# Mutating a nanobody against an ABM domain-containing protein

The target is an ABM domain-containing protein: MAKAYLQITLKINAPEREAATKVYTAYKEPFLSGISGAVSKELLVRDEDVQVLHGFTSEADAKAYLESDLFTNDVVVGLKDLLQAEPEIRIYSTF

The starting nanobody, numbered sequentially like the target: DVQLVESGGGLVQPGGSLRLSCAASESISGIRFLAWYRQGPGEQRELVAVIARNGITNYADSVKGRFTISRDNAKNMVYLLMSNLRPEDTAVYYCNRLGAEPWGQGTQVTVSS

A model of the two together, with the target as the first chain:
Amino acid sequence: MAKAYLQITLKINAPEREAATKVYTAYKEPFLSGISGAVSKELLVRDEDVQVLHGFTSEADAKAYLESDLFTNDVVVGLKDLLQAEPEIRIYSTF
Amino acid sequence: DVQLVESGGGLVQPGGSLRLSCAASESISGIRFLAWYRQGPGEQRELVAVIARNGITNYADSVKGRFTISRDNAKNMVYLLMSNLRPEDTAVYYCNRLGAEPWGQGTQVTVSS
């Protein structure tokens, strides 16, 4: 199914986690329905940070998403007041 | 390792204008998000404005309509044009990659009658 995964790791303090979850929820369906090659989106949570894990049909689609208005607005409108550091972005291909 | 150096601060009367500059040590064309923050006396640092690589901007409510962030990738510069300045805009202003360590020294803006 997914042949690539995009990991976006976000440093968000515990009091802001509920707000971050709402941003994740608001941007999930537009991602799944509107982004070429999108197959999954999950929010992963641990004590130190949160991660949005995106599944794509290709690495090229993952790279294209990072240049999209949807991704950009997720950060500059949704997350801007919640982030404690620049988002960490990694793309993996499945083997 | 990109270094960001702020300048252009100073003393200005209420209602006045200033343009802050942020010079980057390397190309900023690949940097996805650049931002201005400010920290007033005894306050936490707060985000003022952000600009994405594709030109999309957003602002803190307290500065909307008065401040404009821009980036000039050819000159490796980020700017903050501040107009209609108020005493509550008094702060050290910082240019940064959306909260990343380390922070620069900042540039002081003082709005005083």
């Amino acid at each position: 199914m997914a042949k690539a995964y995009l990991q976006i790791t976000l440093k968000i303090n515990a009091p802001e986690r509920e707000a971050a979850t709402k941003v994740y929820t608001a941007y999930k369906e537009p991602f799944l329905s509107g982004i070429s090659g999108a197959v999954s989106k999950e929010l992963l949570v641990r004590d130190e940070d949160v991660q949005v894990l995106h599944g794509f049909t290709s690495e090229a689609d993952a790279k294209a998403y990072l240049e999209s208005d949807l991704f950009t607005n997720d950060v500059v409108v949704g997350l801007k007041d919640l982030l404690q550091a620049e988002p960490e972005i990694r793309i993996y291909s499945t083997f | 390792d990109v270094q960001l150096v702020e300048s252009g601060g100073g003393l200005v009367q209420p209602g006045g204008s200033l343009r802050l500059s942020c010079a980057a040590s390397e190309s900023i064309s690949g940097i996805r998000f650049l931002a201005w923050y400010r920290q007033g006396p005894g306050e936490q640092r707060e985000l003022v404005a952000v600009i994405a690589r594709n030109g999309i901007t957003n602002y803190a409510d307290s500065v909307k309509g008065r401040f404009t962030i821009s980036r000039d990738n050819a000159k490796n510069m980020v700017y903050l044009l501040m107009s209609n300045l108020r005493p509550e805009d008094t702060a050290v202003y910082y240019c940064n990659r959306l909260g990343a360590e380390p922070w620069g020294q900042g540039t002081q803006v003082t709005v005083s009658s």

Every structure and binding outcome here is computed, with no experimental measurement behind it.

## The three CDRs and the target's helices

Step 1 is Phe33Ile + Gly99Trp. Binder Phe33, in CDR1, rests against target Phe71, Val75 and Val76, while Gly99, in CDR3, only grazes target Gln84 and Ala85. Predicted affinity decreases sharply. No reliable bound arrangement emerges; a lost aromatic contact or crowding by tryptophan could be responsible.

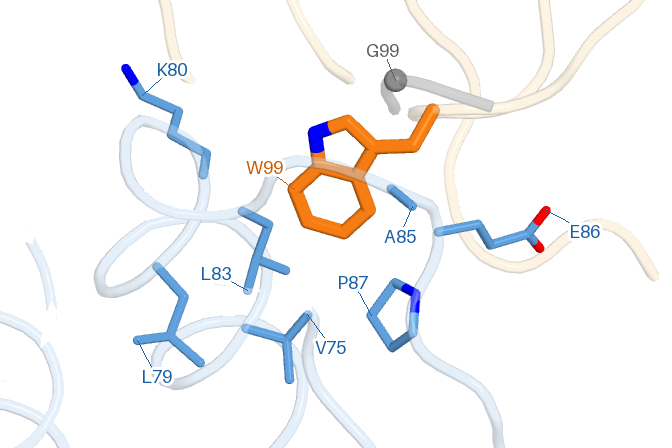
Gly99Trp near target Lys80, Leu83, Ala85 and Glu86, with old side chains in gray, new ones in orange and target residues in blue. Only one of the repeated predictions is pictured each time, with dashes for its possible hydrogen bonds; the text counts only contacts that most of the models share.

Step 2 tries Gly30Ser + Asn58Asp. Binder Gly30 has no lasting contact, and Asn58, in CDR2, hydrogen-bonds to the backbone of target Val76 and touches Lys80. Predicted affinity increases, and this becomes the baseline. Ser30 also lacks steady contacts, but Asp58 lies against target Val76, Val77 and Lys80 and forms a salt bridge with the lysine. That charge pairing is the likelier benefit, though it is not tested alone.

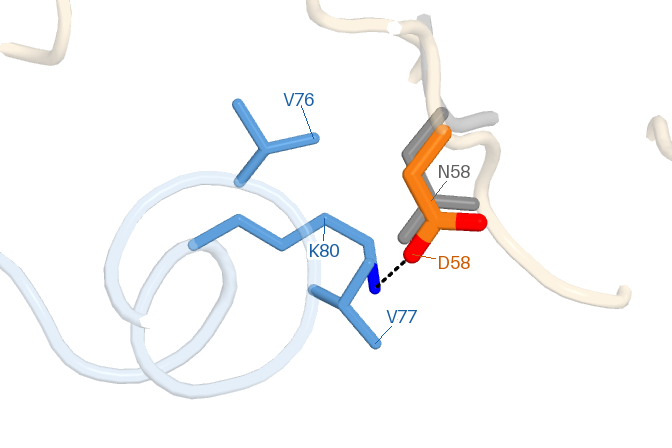
Asn58Asp beside target Val76, Val77 and Lys80.

Step 3 introduces Val50Tyr + Arg97Tyr. Binder Val50, in CDR2, touches target Val76 and Lys80; Arg97, in CDR3, forms a salt bridge with target Glu86. The pair is predicted to be very harmful. The complex cannot be modelled with confidence, perhaps because one tyrosine is too bulky and the other removes a useful charge.

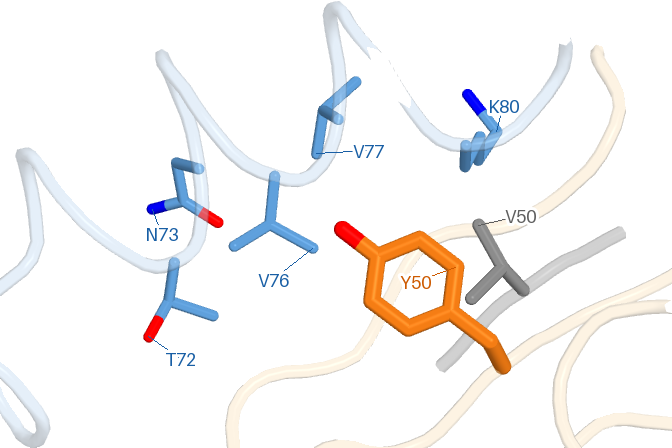
Val50Tyr with target Thr72, Val76, Val77 and Lys80.

Step 4, Arg97Leu + Leu98Val, replaces the same arginine and its neighbor, whose backbone hydrogen-bonds to that of target Glu86. Predicted affinity decreases steeply. Leu97 still touches Glu86 but cannot pair with its charge, and Val98 meets target Leu83 without the backbone bond. Losing these polar links plausibly loosens CDR3.

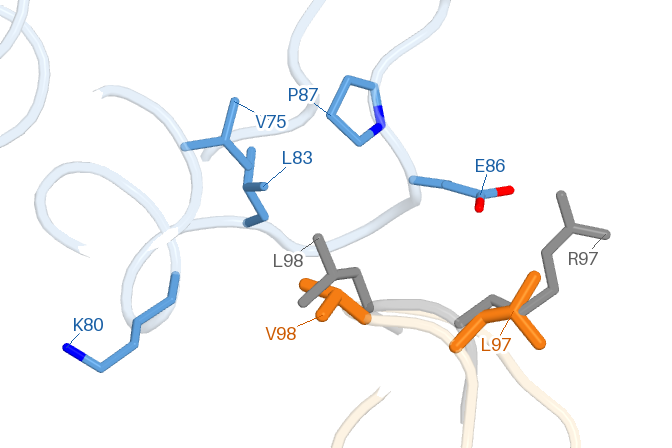
Arg97Leu + Leu98Val near target Val75, Leu83 and Glu86.

In step 5, Phe33Val + Asn54Pro, the binder gives up the ring on target Phe71, Val75 and Val76 and a CDR2 amide that hydrogen-bonds to target Asp69. The predicted harm is large, and no dependable complex results. Valine may leave the hydrophobic patch underfilled, while proline cannot donate the hydrogen bond and may distort the loop.

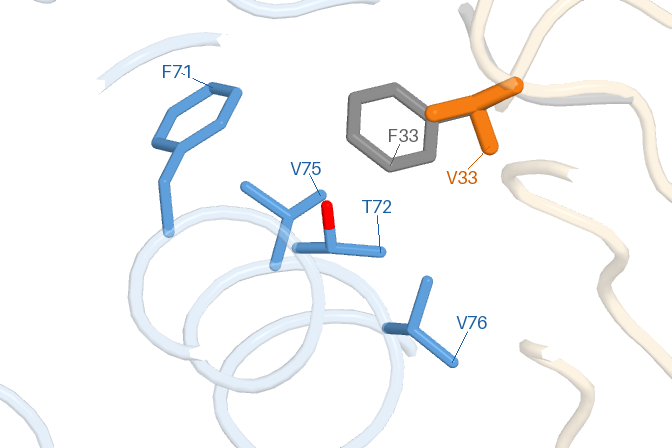
Phe33Val laid onto the earlier pose, near target Phe71, Val75 and Val76.

Step 6 makes Arg32Asp + Val50Ile. Binder Arg32, in CDR1, bonds to the backbone of target Leu66, pairs with Glu67 and touches Ile89; Val50 meets target Val76 and Lys80. Predicted affinity decreases greatly. The binder's placement becomes uncertain. Repulsion between the new aspartate and Glu67 is a reasonable suspect, leaving the effect of Ile50 unknown.

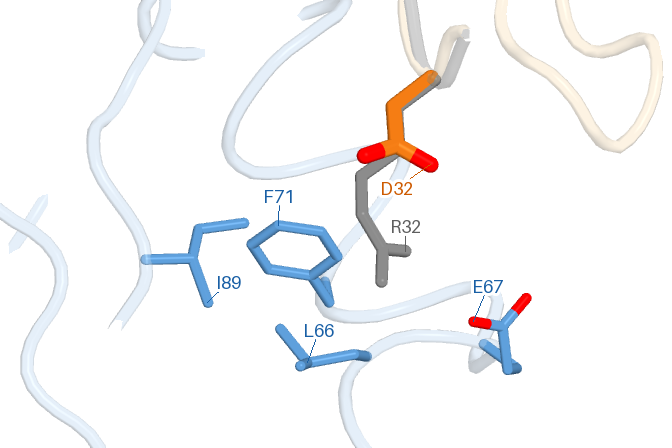
Arg32Asp laid onto the earlier pose, near target Leu66, Glu67 and Ile89.

## CDR2 and CDR3 around target Lys80

Step 7 is Ile56Val + Asp58Glu. Binder Ile56 covers target Asp69, Thr72 and Val76, and Asp58 holds the salt bridge to Lys80. These mutations are predicted to be strongly harmful. Val56 reaches only Thr72, and Glu58 keeps its neighbors but loses the bridge. Side-chain length seems to matter here even when chemical character is preserved.

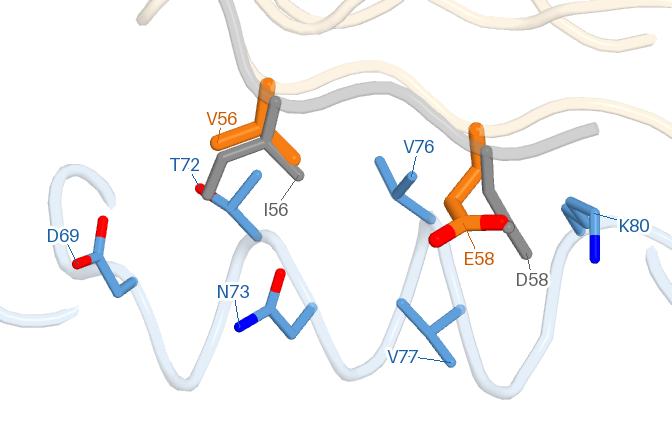
Ile56Val + Asp58Glu along target Asp69, Thr72, Val76 and Lys80.

Step 8 combines Thr57Ser + Leu98Pro. Binder Thr57 only brushes target Val76, whereas Leu98 makes the backbone bond with target Glu86. A large decrease in predicted affinity follows, with no trustworthy binding geometry. Proline lacks a backbone NH and restricts the chain, so it may disrupt that pairing.

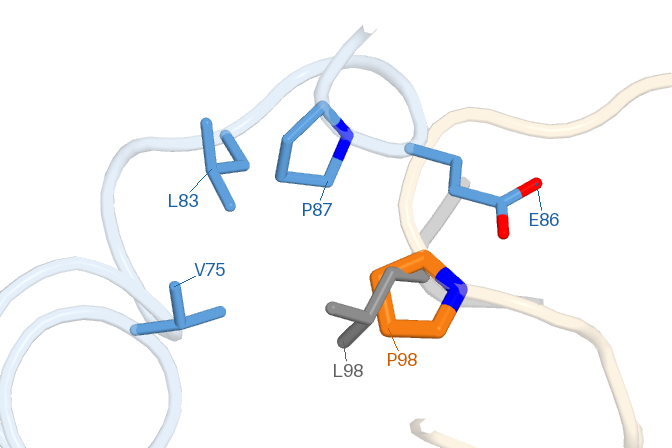
Leu98Pro laid onto the earlier pose, near target Leu83, Glu86 and Pro87.

Step 9 tests Tyr59Phe + Gly99Arg. Binder Tyr59 has slight contact with target Lys80, as Gly99 does with target Gln84 and Ala85. The pair is predicted to be helpful and joins the baseline. Phe59 remains peripheral, while Arg99 hydrogen-bonds to the backbone of target Lys80 and Leu83 and lies against Leu83 and Ala85. Elsewhere, binder Ile56 gains target Asn73 and Val50 loses Lys80. Arginine's long reach to backbone carbonyls probably explains the gain.

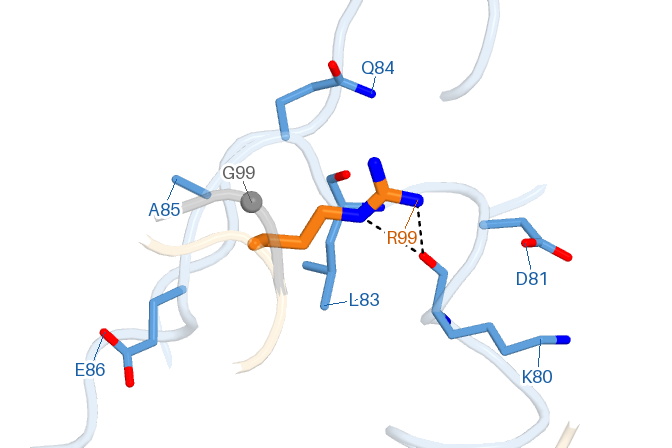
Gly99Arg beside target Lys80, Leu83, Gln84 and Ala85.

Step 10, Arg53His + Asp58Leu, replaces the CDR2 residues that form salt bridges with target Glu67 and Lys80, respectively. Predicted affinity decreases drastically. No convincing complex is found, consistent with losing charge pairing at both sites: histidine is shorter than arginine and mostly neutral, and leucine has no charge.

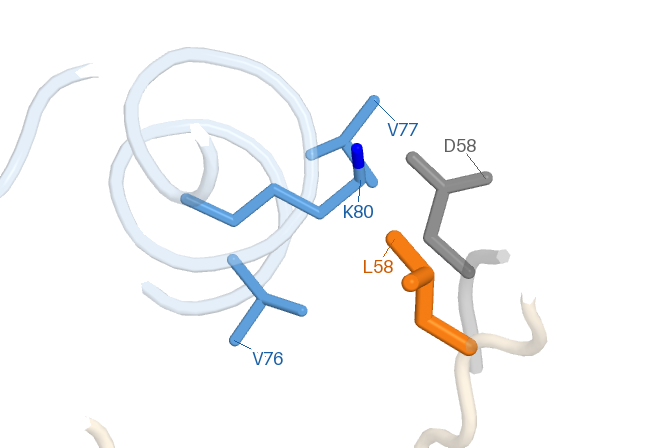
Asp58Leu beside target Val76, Val77 and Lys80.

## CDR1 and the surrounding contacts

Step 11 brings Arg32Leu + Phe59Tyr. Binder Arg32 engages the backbone of target Leu66 and the charge of Glu67; Phe59 skims target Lys80. The combination is predicted to be harmful. Leu32 makes only faint contacts, and Tyr59 remains marginal. Binder Asn54 gains a bond to the Glu67 backbone, but Ile56 and Asp58 lose target Val76. With so little changing at 59, the lost arginine is the more probable cause.

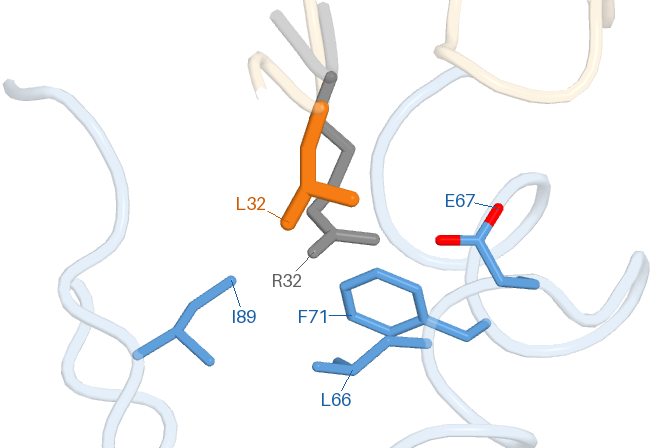
Arg32Leu among target Leu66, Glu67, Phe71 and Ile89.

Step 12 is Phe33Gly + Arg97Trp, replacing the binder's ring on target Phe71, Val75 and Val76 and its salt bridge to Glu86. Predicted affinity decreases heavily, and the binder finds no well-defined position. Glycine presumably leaves a cavity, while tryptophan offers bulk without charge.

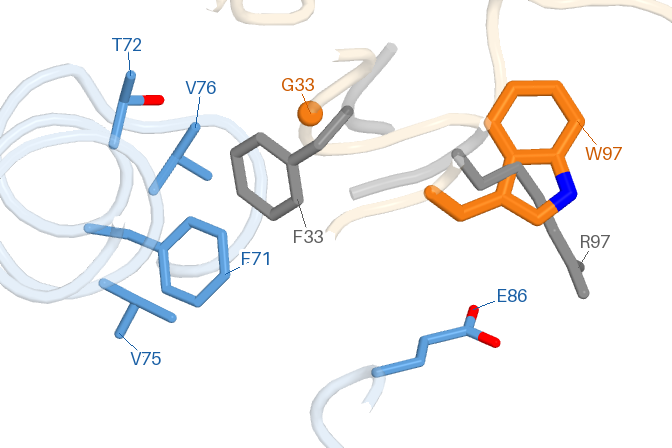
Phe33Gly + Arg97Trp with target Phe71, Val75, Val76 and Glu86.

For step 13, the mutations are Ile56Phe + Arg97His. Binder Ile56 now spans target Asp69, Thr72, Asn73 and Val76, and Arg97 pairs with Glu86. They are predicted to be very harmful. Phe56 trades Asp69 for target Val77, and His97 hydrogen-bonds to Glu86 without a salt bridge. A neutral bond may be a poor substitute, although the new ring could also fit badly.

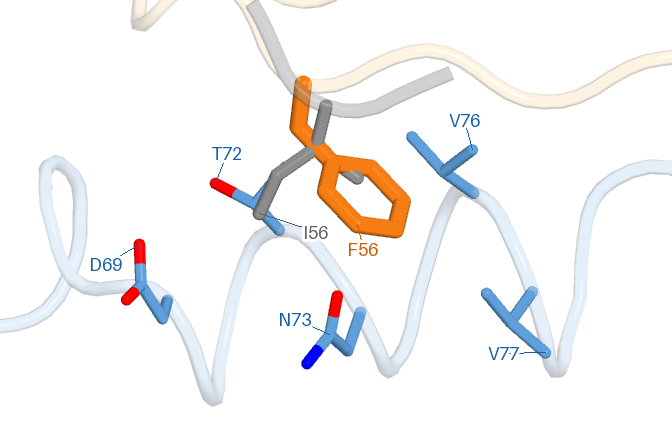
Ile56Phe over target Thr72, Asn73, Val76 and Val77.

## CDR3 and the target's Lys80–Pro87 loop

Step 14 applies Arg97Gln + Arg99Gly to the binder arginines that engage target Glu86 and the backbone of Lys80 and Leu83. Predicted affinity decreases. Gln97 hydrogen-bonds to Glu86, while Gly99 hardly reaches the loop. Binder Asn54 loses its bond to target Asp69, though Arg32 gains Ile89 and Val50 regains Lys80. Weaker CDR3 anchoring likely outweighs those additions.

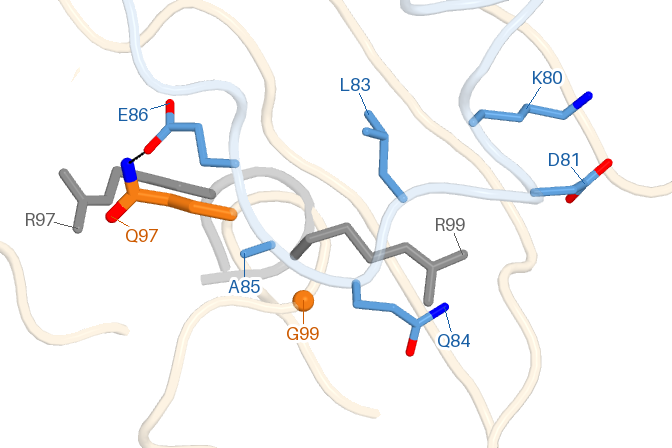
Arg97Gln + Arg99Gly near target Lys80, Leu83 and Glu86.

Step 15 pairs Arg32Asn + Arg99Val. Binder Arg32 holds target Leu66 and Glu67, and Arg99 bonds to the loop backbone. The decrease in predicted affinity is large. Asn32 keeps the Leu66 bond and adds one to target Thr72 but has no salt bridge, while Val99 only grazes target Glu86 and Ile89. Shorter, neutral side chains appear unable to maintain the same grip.

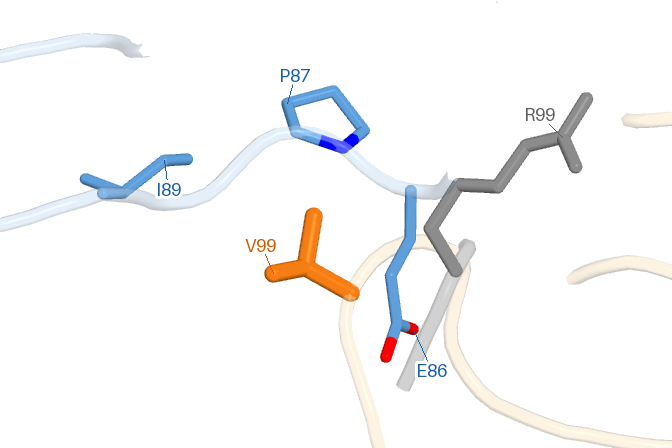
Arg99Val near target Glu86, Pro87 and Ile89, with the old binder laid onto the new pose.

Step 16, Arg32His + Arg99Asn, revisits the binder's links to target Leu66 and Glu67 and to the backbone of Lys80 and Leu83. This is predicted to be severely harmful. His32 merely touches Leu66; Asn99 keeps the Leu83 bond and contacts target Gln84. Binder Leu98 recovers its backbone bond with target Glu86, which apparently cannot offset the lost arginine interactions.

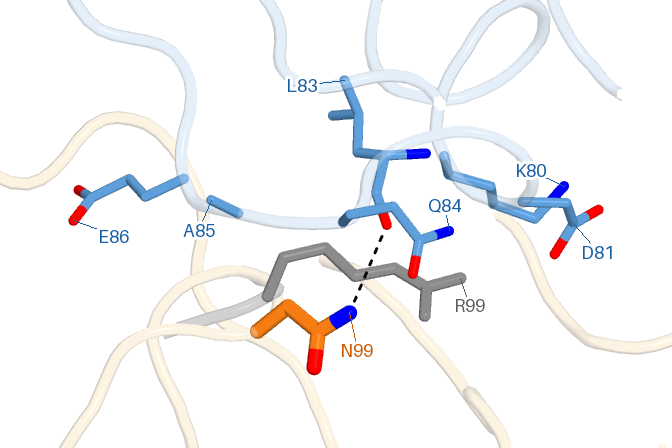
Arg99Asn beside target Lys80, Leu83 and Gln84.

Step 17 uses Asn54Tyr + Arg99Tyr. Binder Asn54 hydrogen-bonds to target Asp69 and Thr72, and Arg99 to the backbone of Lys80 and Leu83. Predicted affinity decreases by a wide margin. Tyr54 bonds to target Glu67 instead, and Tyr99 lies along the loop, retaining the Lys80 bond but not the one to Leu83. With so much contact remaining, the size of the loss is hard to explain.

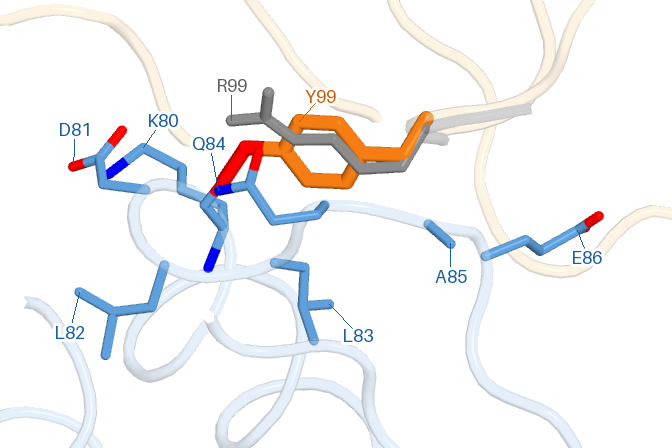
Arg99Tyr along target Lys80, Leu83 and Ala85.

Step 18 is Thr57Asp + Leu98Ile. Binder Thr57 brushes target Val76, and in this baseline Leu98 is only loosely near target Val75, Leu83 and Glu86. Predicted affinity increases, and both mutations are carried forward. Asp57 stays marginal, while Ile98 settles against target Leu83, Ala85 and Glu86 and restores the backbone bond to Glu86. Its branched side chain may favor the extended shape this pairing needs, though valine did not keep the bond alongside Arg97Leu. There are trade-offs: binder Asn54 loses target Thr72, Arg99 loses its Lys80 bond, and framework Lys64 comes near the like-charged Lys80.

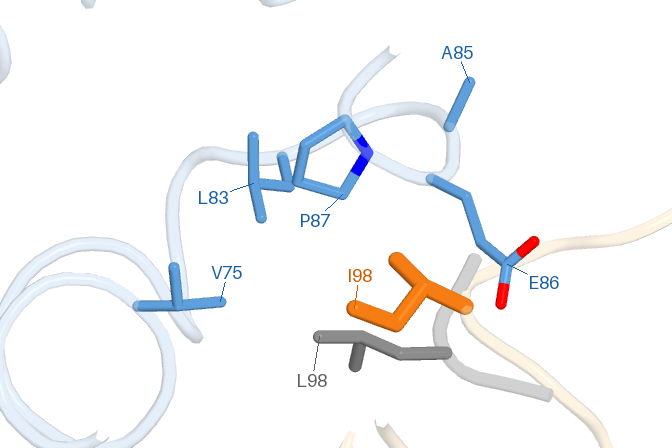
Leu98Ile beside target Leu83, Ala85 and Glu86.

## The charges facing target Glu67 and Lys80

Step 19 tries Arg32Tyr + Asp58Arg. Binder Arg32 contacts target Leu66, Glu67 and Ile89, and Asp58 pairs with target Lys80. The mutations are predicted to be highly harmful. No credible complex forms in the prediction, plausibly because tyrosine cannot replace the salt bridge and Arg58 would face another positive charge.

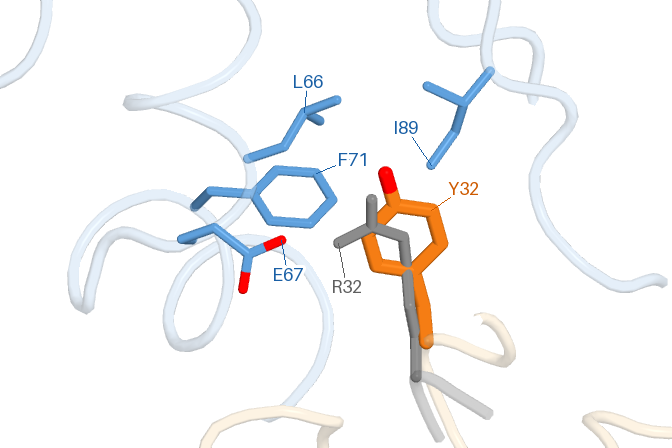
Arg32Tyr near target Leu66, Glu67, Phe71 and Ile89.

## The interface as a whole

The best design is the baseline from step 18, carrying Gly30Ser + Thr57Asp + Asn58Asp + Tyr59Phe + Leu98Ile + Gly99Arg. Its predicted affinity is far above that of the start, and its interface is modelled with confidence.

Its sequence is: DVQLVESGGGLVQPGGSLRLSCAASESISSIRFLAWYRQGPGEQRELVAVIARNGIDDFADSVKGRFTISRDNAKNMVYLLMSNLRPEDTAVYYCNRIRAEPWGQGTQVTVSS

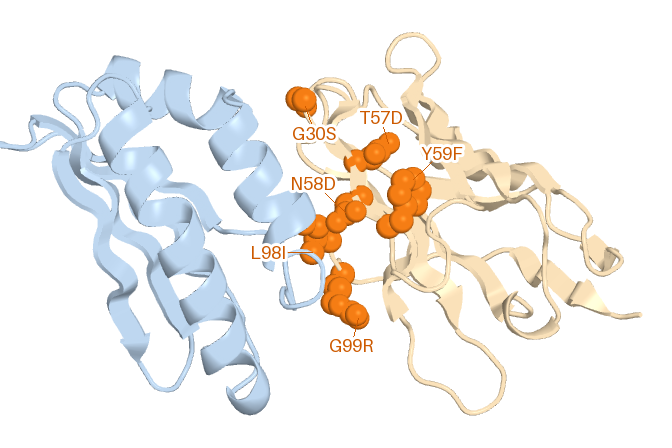
The whole final complex, with the target in pale blue, the binder in pale orange and side chains that differ from the start as orange spheres.

Because mutations come in pairs, preferences at single positions remain inferences. The predictions favor a hydrophobic center on the target's helical face: binder Phe33 against target Phe71, Val75 and Val76, a compact Val50 beside Val76, and Ile56 across Asp69, Thr72, Asn73 and Val76.

Around that center, they favor complementary charges: binder Arg32 and Arg53 for target Glu67, Arg97 for Glu86, and a short, acidic Asp58 for Lys80. Along the target's loop, they favor Ile98, which pairs backbones with Glu86, and a long hydrogen-bond donor, Arg99, reaching the backbone of Leu83. Binder positions 30, 57 and 59 contribute little direct contact.

The predictions disfavor variants that shrink Phe33, resize Val50 or Ile56, put proline at binder position 54 or 98, or neutralize or reverse the paired charges. Keeping a charge may not be enough, as Glu58 suggests: the side chain also needs the right length to meet its partner.